# Mutating a minibinder against ribosomal protein uS15

The target is uS15, a protein of the small ribosomal subunit of Synechococcus elongatus.

Target sequence: MSLTQARKQEIFEAYQIHPTDTGSADVQVAVLSERISRLSQHLQQNKKDFASRTGLLRLIGQRKRLLAYILKQDRDRYKALIERLGIRG

Starting 66-residue minibinder: SEAELRRELYAVIDRNIALFARLGDLEEEPGADPAVIREVRRQIHEAGKEIARLYDAIDAVEEANQ

In silico complex, binder last:
């Protein structure tokens, strides 16, 4: 499932901590969250797409590891990010 | 192919996560060399750009296939 260029730009602008930090952990979590949401929706309508299901599980694990890094660095930053993205884990 | 692009994407994301973990360890070390920290941050930045390029490529393939 693709993202529009406008949506991609919104994510970078909203979660970028520094102008030179385009690959920040917060940005990457936000990108992963959008991709996870779209892939989960796809799988609700395409339940036998096992390759996409494997991809979904990989993205969830990758997001979890990035969130662990953010939590280790700054608990308040982690809490704000989780609340903003609606992540309950 | 789309499968090859996704395989590469997952590998770059895994490398990016490992770089963040290394950065966290370095930032907790007393006396860690600032030049090493700057190099790890540079590599994180480059990995982020590659991830963005791979997502764009995958999106293009998906749009071509509808």
């Amino acid at each position: 499932m693709s993202l529009t260029q406008a949506r991609k730009q919104e994510i970078f602008e909203a979660y970028q901590i520094h102008p030179t930090d385009t690959g920040s952990a917060d940005v990457q979590v936000a990108v992963l969250s959008e991709r996870i949401s779209r892939l989960s929706q796809h799988l609700q309508q395409n339940k036998k797409d096992f390759a996409s299901r494997t991809g979904l599980l990989r993205l969830i694990g990758q997001r979890k590891r990035l969130l662990a890094y953010i939590l280790k660095q700054d608990r308040d930053r982690y809490k704000a990010l989780i609340e903003r993205l609606g992540i309950r884990g | 192919s789309e499968a090859e692009l996704r395989r590469e994407l997952y590998a770059v994301i895994d490398r990016n996560i490992a770089l963040f973990a290394r950065l966290g360890d370095l930032e907790e070390e007393p006396g860690a060399d600032p030049a090493v920290i700057r190099e790890v941050r540079r590599q994180i930045h480059e990995a982020g750009k590659e991830i963005a390029r791979l997502y764009d490529a995958i999106d293009a393939v998906e749009e071509a296939n509808q």

The site spans several target helices, the N-terminus and the loop around T22. It combines hydrophobic residues (V31, L59, L66, Y69) with positively charged ones (K8, R35, R58, R65, K72), and two binder helices lie against it.

All structures here are computer models, and every effect on binding is predicted from them, not measured. Each mutant is compared with the working design, the best binder so far. Residues belong to the binder unless marked as the target's.

## D14Y and F20Q

Together, D14Y and F20Q are predicted to impair binding severely. In helix 1, D14 forms salt bridges with target R58 and R65 and a hydrogen bond with target Q62, while F20 nestles against target S24, A25, L66 and Y69. The mutant cannot be placed reliably, and losing either the charge or the ring could be responsible.

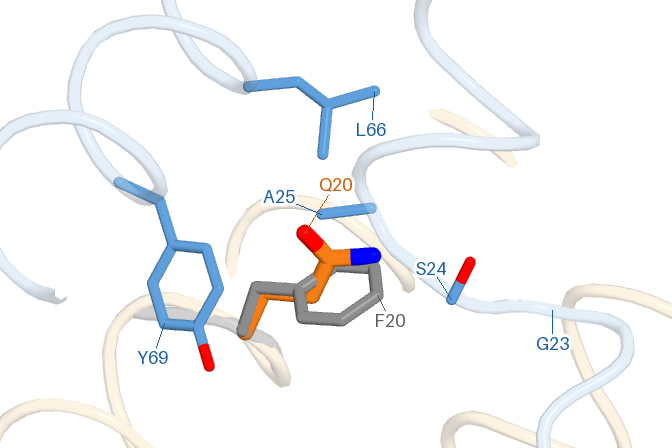
F20Q overlaid on the earlier pose, with the old side chain gray, the new one orange, and target residues including A25, L66 and Y69 blue. The close-ups each come from a single predicted structure, whose polar contacts are dashed; a bond that most other predictions lack is treated as absent in the text.

## F20Q and R41E

Predicted affinity falls sharply when F20Q is paired with R41E, and no dependable pose emerges. R41, in helix 2, has no lasting target contact, so suspicion falls on putting polar glutamine at a largely hydrophobic patch, though the charge reversal may contribute.

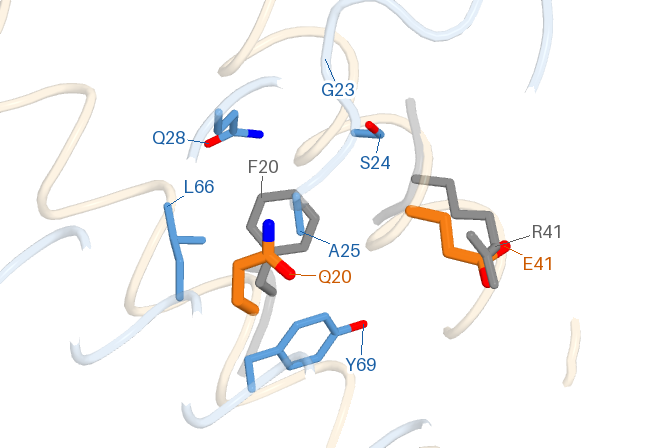
F20Q and R41E, with target S24, A25, Q28, L66 and Y69.

## L23M and A52I

L23M with A52I leaves predicted binding about the same. In helix 2, isoleucine reaches target V31, which alanine does not, while methionine in helix 1 loses a faint contact with target Y69. The added hydrophobic contact brings no net benefit, and neither mutation is kept.

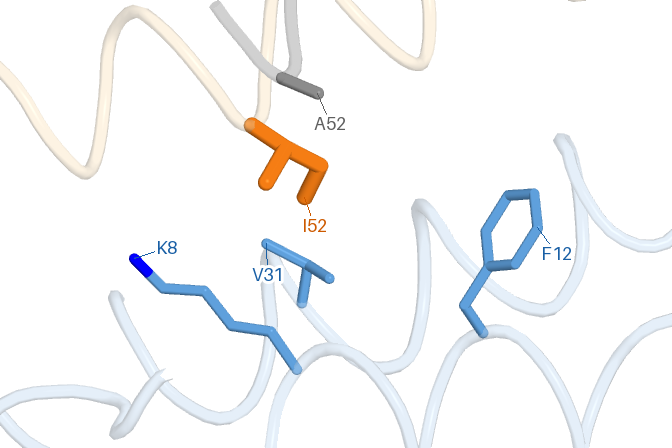
A52I, with target K8, F12 and V31.

## E29R and Y55W

The combination of E29R and Y55W is predicted to improve binding greatly. In helix 2, Y55 lies against target V31 and R35, whereas W55 meets target R35 and L59. The larger ring plausibly covers the leucine and the arginine's hydrocarbon stem better. Loop position 29 makes no steady contact either way, although its contribution cannot be excluded. D14 loses its bridge to target R58 in this model, yet the mutant becomes the working design.

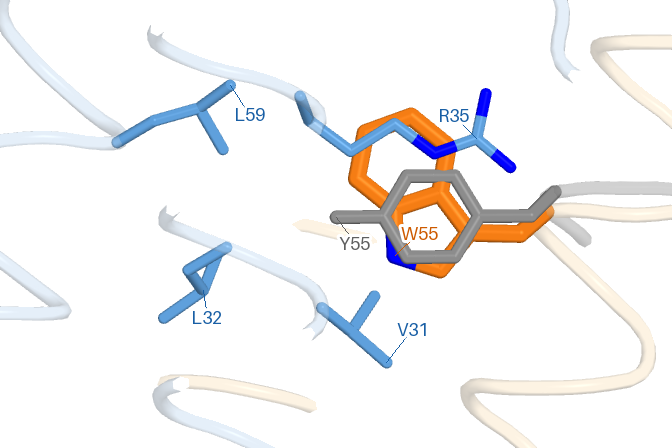
Y55W, with target V31, L32, R35 and L59.

## W55D and D59Q

With W55D and D59Q, the mutant comes out far behind in the prediction. D55 gains salt bridges to target K8 and R35, but the ring's packing against target L59 disappears. One helical turn away, Q59 gives up the bridges that D59 makes to those same basic residues. Relocating the charge apparently cannot replace having both ring and acid.

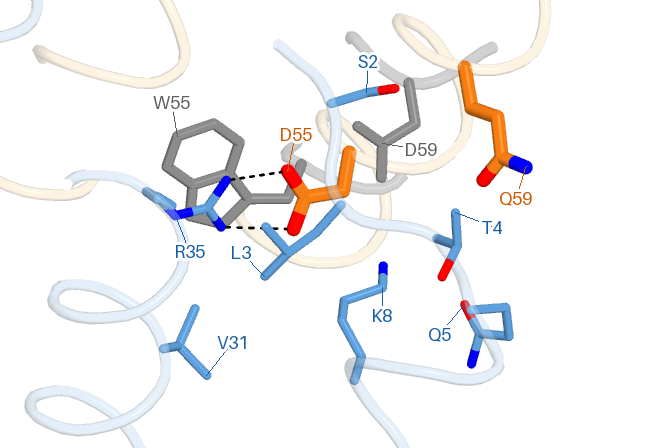
W55D and D59Q, with target S2, K8, V31 and R35.

## I51G and E63V

I51G plus E63V lowers predicted affinity. These helix 2 positions lose light contacts with target Q28 and S2, respectively, while D14 regains its bridge to target R58. The contacts explain little, but glycine and valine both favor helices less than the residues they replace.

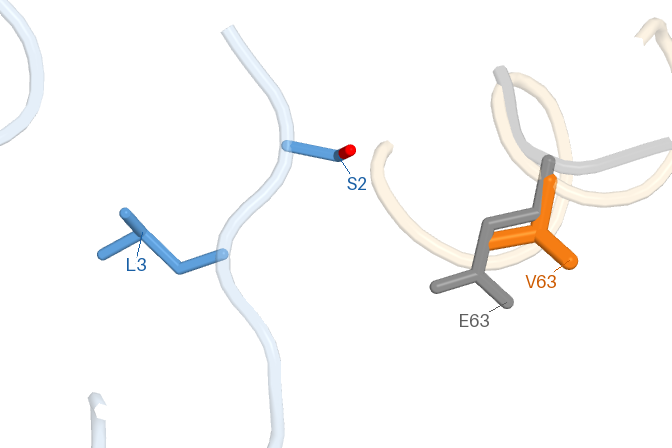
E63V, with target S2 and L3.

## D14E and E27R

The prediction is essentially unchanged by D14E and E27R. The longer acid keeps the hydrogen bond to target Q62 and the bridge to target R65, suggesting some tolerance for length. Position 27, late in helix 1, merely trades a glancing contact with target Q73 for one with target D21. Neither mutation is retained.

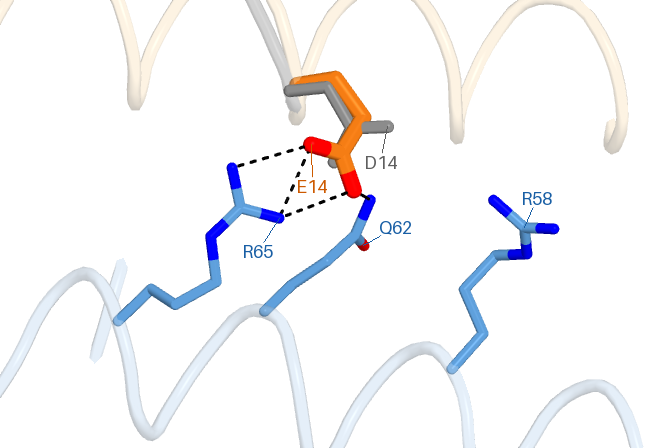
D14E, with target R58, Q62 and R65.

## A21G and E28L

A mutant carrying A21G and E28L comes out level in the prediction and is set aside. Both helix 1 positions stay peripheral: 21 still grazes target Y69, and 28 skims target K72 and now Q73 too.

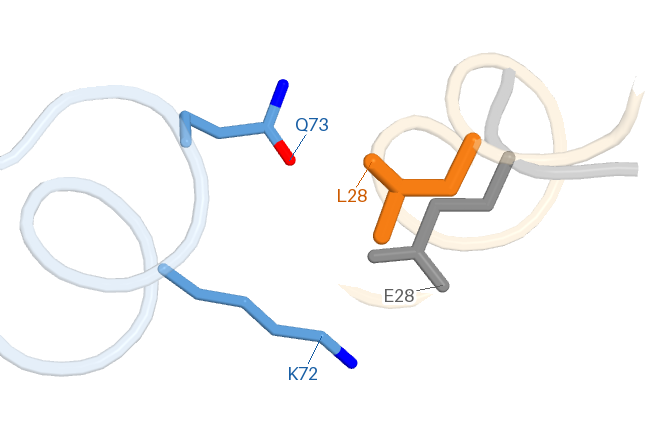
E28L, with target K72 and Q73.

## D14A and E62S

Predicted affinity drops steeply with D14A and E62S. Alanine cannot make the polar bonds to target Q62 and R65, and serine may be too short to reproduce the hydrogen bond from E62, in helix 2, to the backbone of target S2. The pose becomes uncertain, and the two effects cannot be separated.

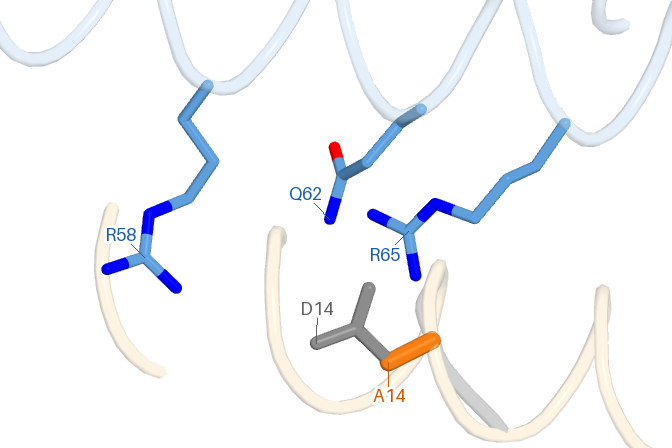
D14A overlaid on the earlier pose, with target R58, Q62 and R65.

## N16Q and E27I

N16Q with E27I comes out ahead in the prediction. In helix 1, N16 scarcely reaches target Q28, but glutamine, one methylene longer, rests against it. I27 loses the faint contact with target Q73. The extra reach at 16 is the likelier cause, though it is not tested alone. Both mutations join the working design.

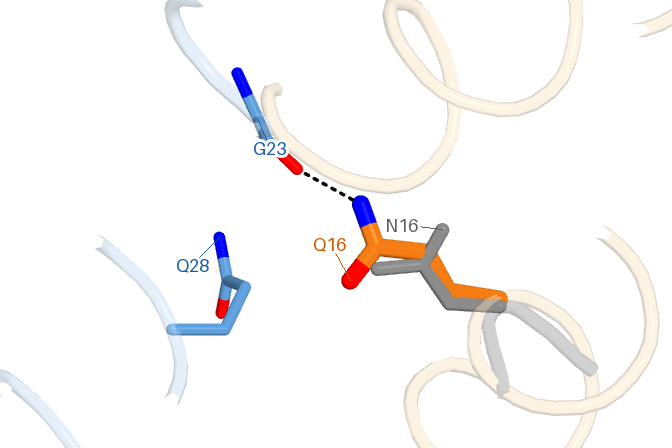
N16Q, with target G23 and Q28.

## A21F and D59E

A21F and D59E together are predicted to impair binding. F21 gains packing against target A68 and Y69, and E59 keeps the bridges to target K8 and R35 while adding a hydrogen bond to the backbone of target L3. These contacts do not explain the loss, though the larger side chains might introduce strain.

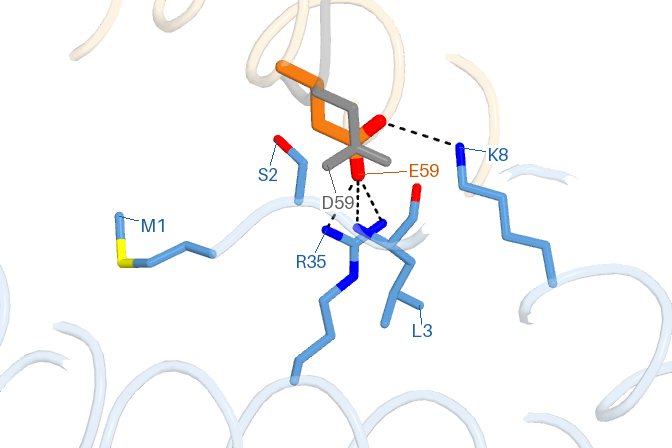
D59E, with target S2, L3, K8 and R35.

## I44K and D59W

Introducing I44K and D59W causes a large fall in predicted affinity, with no trustworthy pose. Tryptophan cannot replace the charge pairing of D59 with target K8 and R35. Lysine also adds positive charge near a basic protein, at a helix 2 position that only brushes target G23.

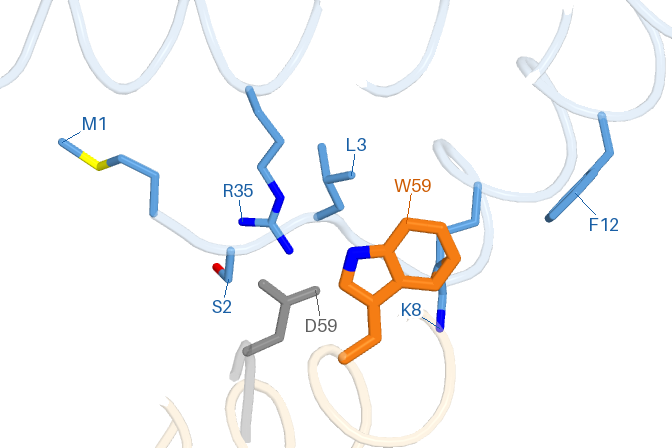
D59W, with target S2, K8, F12 and R35.

## F20V and H45Y

The F20V and H45Y mutant trails far behind in the prediction, and its placement is unresolved. Valine is hydrophobic but probably too small to span target A25, L66 and Y69. In helix 2, H45 sits against target T22 and hydrogen bonds to it, a fit that bulkier tyrosine may disrupt.

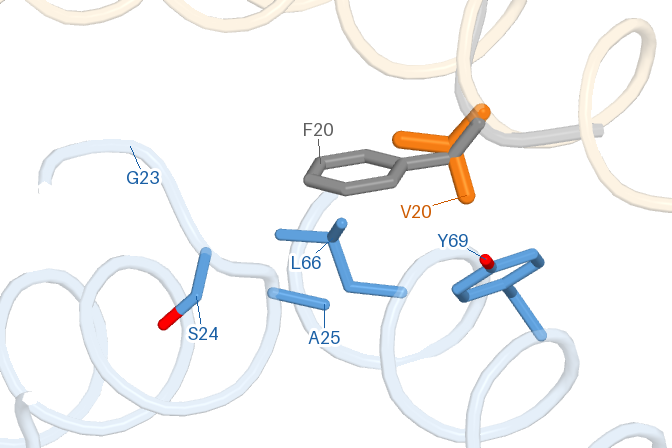
F20V overlaid on the earlier pose, with target S24, A25, L66 and Y69.

## D56L and D59L

D56L with D59L is predicted to impair binding heavily, and the model finds no convincing arrangement. Both helix 2 aspartates pair with target K8, and D59 also with target R35. Leucines would presumably leave those charges without partners.

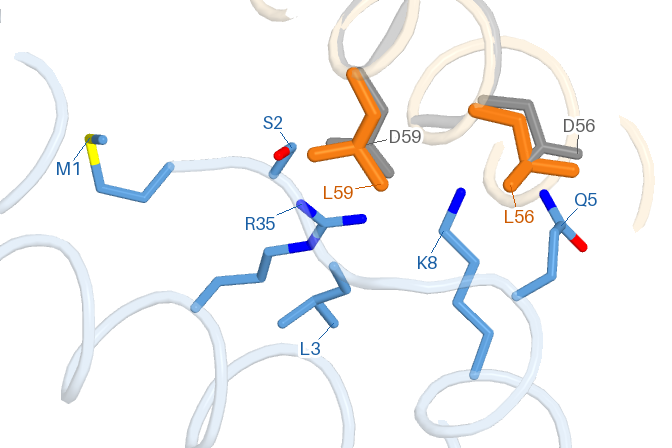
D56L and D59L overlaid on the earlier pose, with target S2, K8 and R35.

## Q16N and E62Y

Under Q16N and E62Y, predicted affinity falls a long way. Asparagine again hardly reaches target Q28. Tyrosine loses the hydrogen bond to the backbone of target S2 and most of the contact with target M1. A new hydrogen bond from E63 to target S2 appears insufficient to compensate.

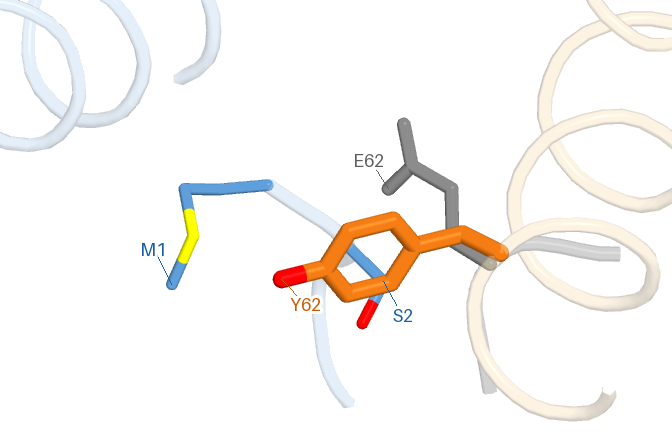
E62Y, with target M1 and S2.

## Q16S and F20N

Q16S and F20N put the mutant far behind in the prediction. S16 hydrogen bonds to target Q28, but the ring's packing at 20 gives way to a backbone hydrogen bond with target Q73. The binder shifts, breaking the bridges from D14 to target R65 and from D25 to target K72. This suggests that F20 helps hold helix 1 in place.

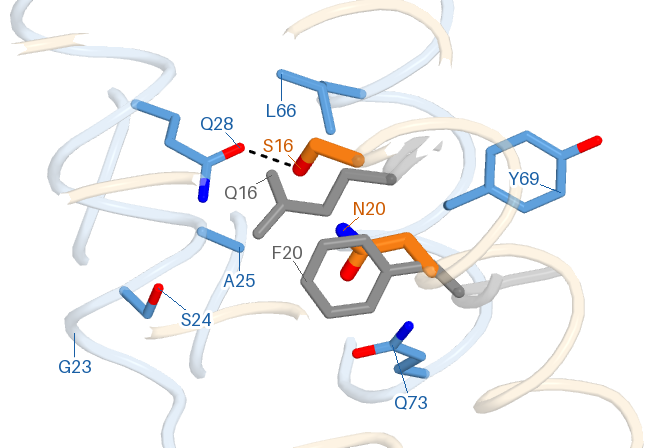
Q16S and F20N, with target A25, Q28, L66, Y69 and Q73.

## L23F and D59F

Binding is predicted to be much weaker with L23F and D59F, and no reliable pose results. L23 only grazes target Y69, so removing the acid that faces target K8 and R35 seems the more probable cause.

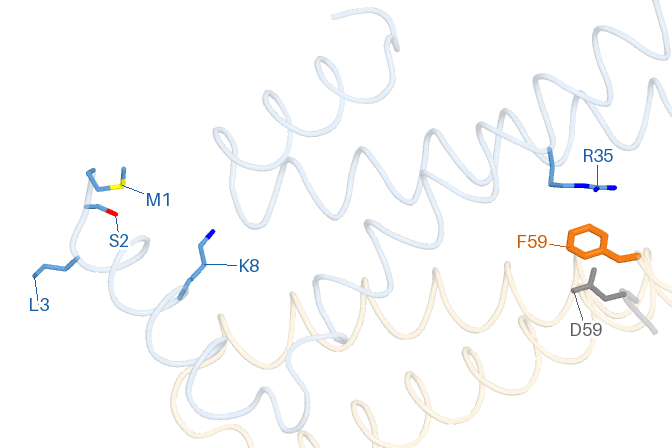
D59F, with target S2, K8 and R35.

## The final design and what the target wants

The best design is the N16Q and E27I mutant, which also carries E29R and Y55W. It comes out far ahead of the start in the prediction, and its confidently modelled interface includes the bridge from D14 to target R58 again.

Final sequence: SEAELRRELYAVIDRQIALFARLGDLIERPGADPAVIREVRRQIHEAGKEIARLWDAIDAVEEANQ

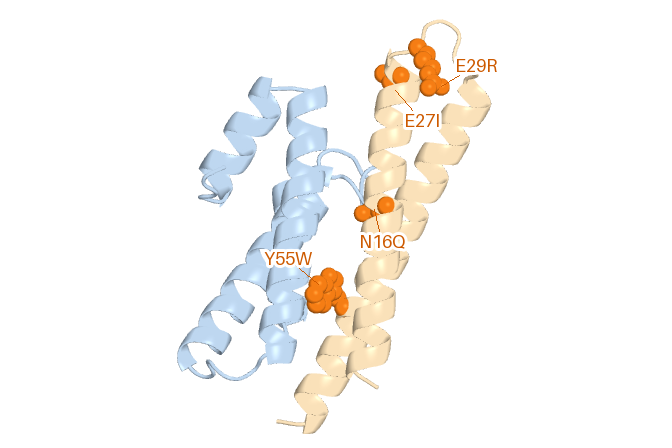
The final complex, with the target pale blue, the binder pale orange, and side chains that differ from the start as orange spheres.

Because mutations come in pairs, preferences at single positions are inferences. On helix 1, the predictions favor phenylalanine at 20 against target A25, L66 and Y69, an acid at 14 for target Q62 and R65, and glutamine at 16 to reach target Q28. Y10, I13 and I17 add packing and D25 pairs with target K72, though these four are untested.

On helix 2, they favor tryptophan at 55 against target R35 and L59, aspartates at 56 and 59 for the basic patch of target K8 and R35, glutamate at 62 for the target's N-terminal backbone, and histidine at 45 beside target T22.

They disfavor small or polar replacements for the rings at 20 and 55, uncharged replacements for the acids at 14, 56, 59 and 62, and possibly poor helix formers within helix 2. Extra contacts alone do not ensure higher predicted affinity: the favored designs keep aromatic packing and charge pairing together.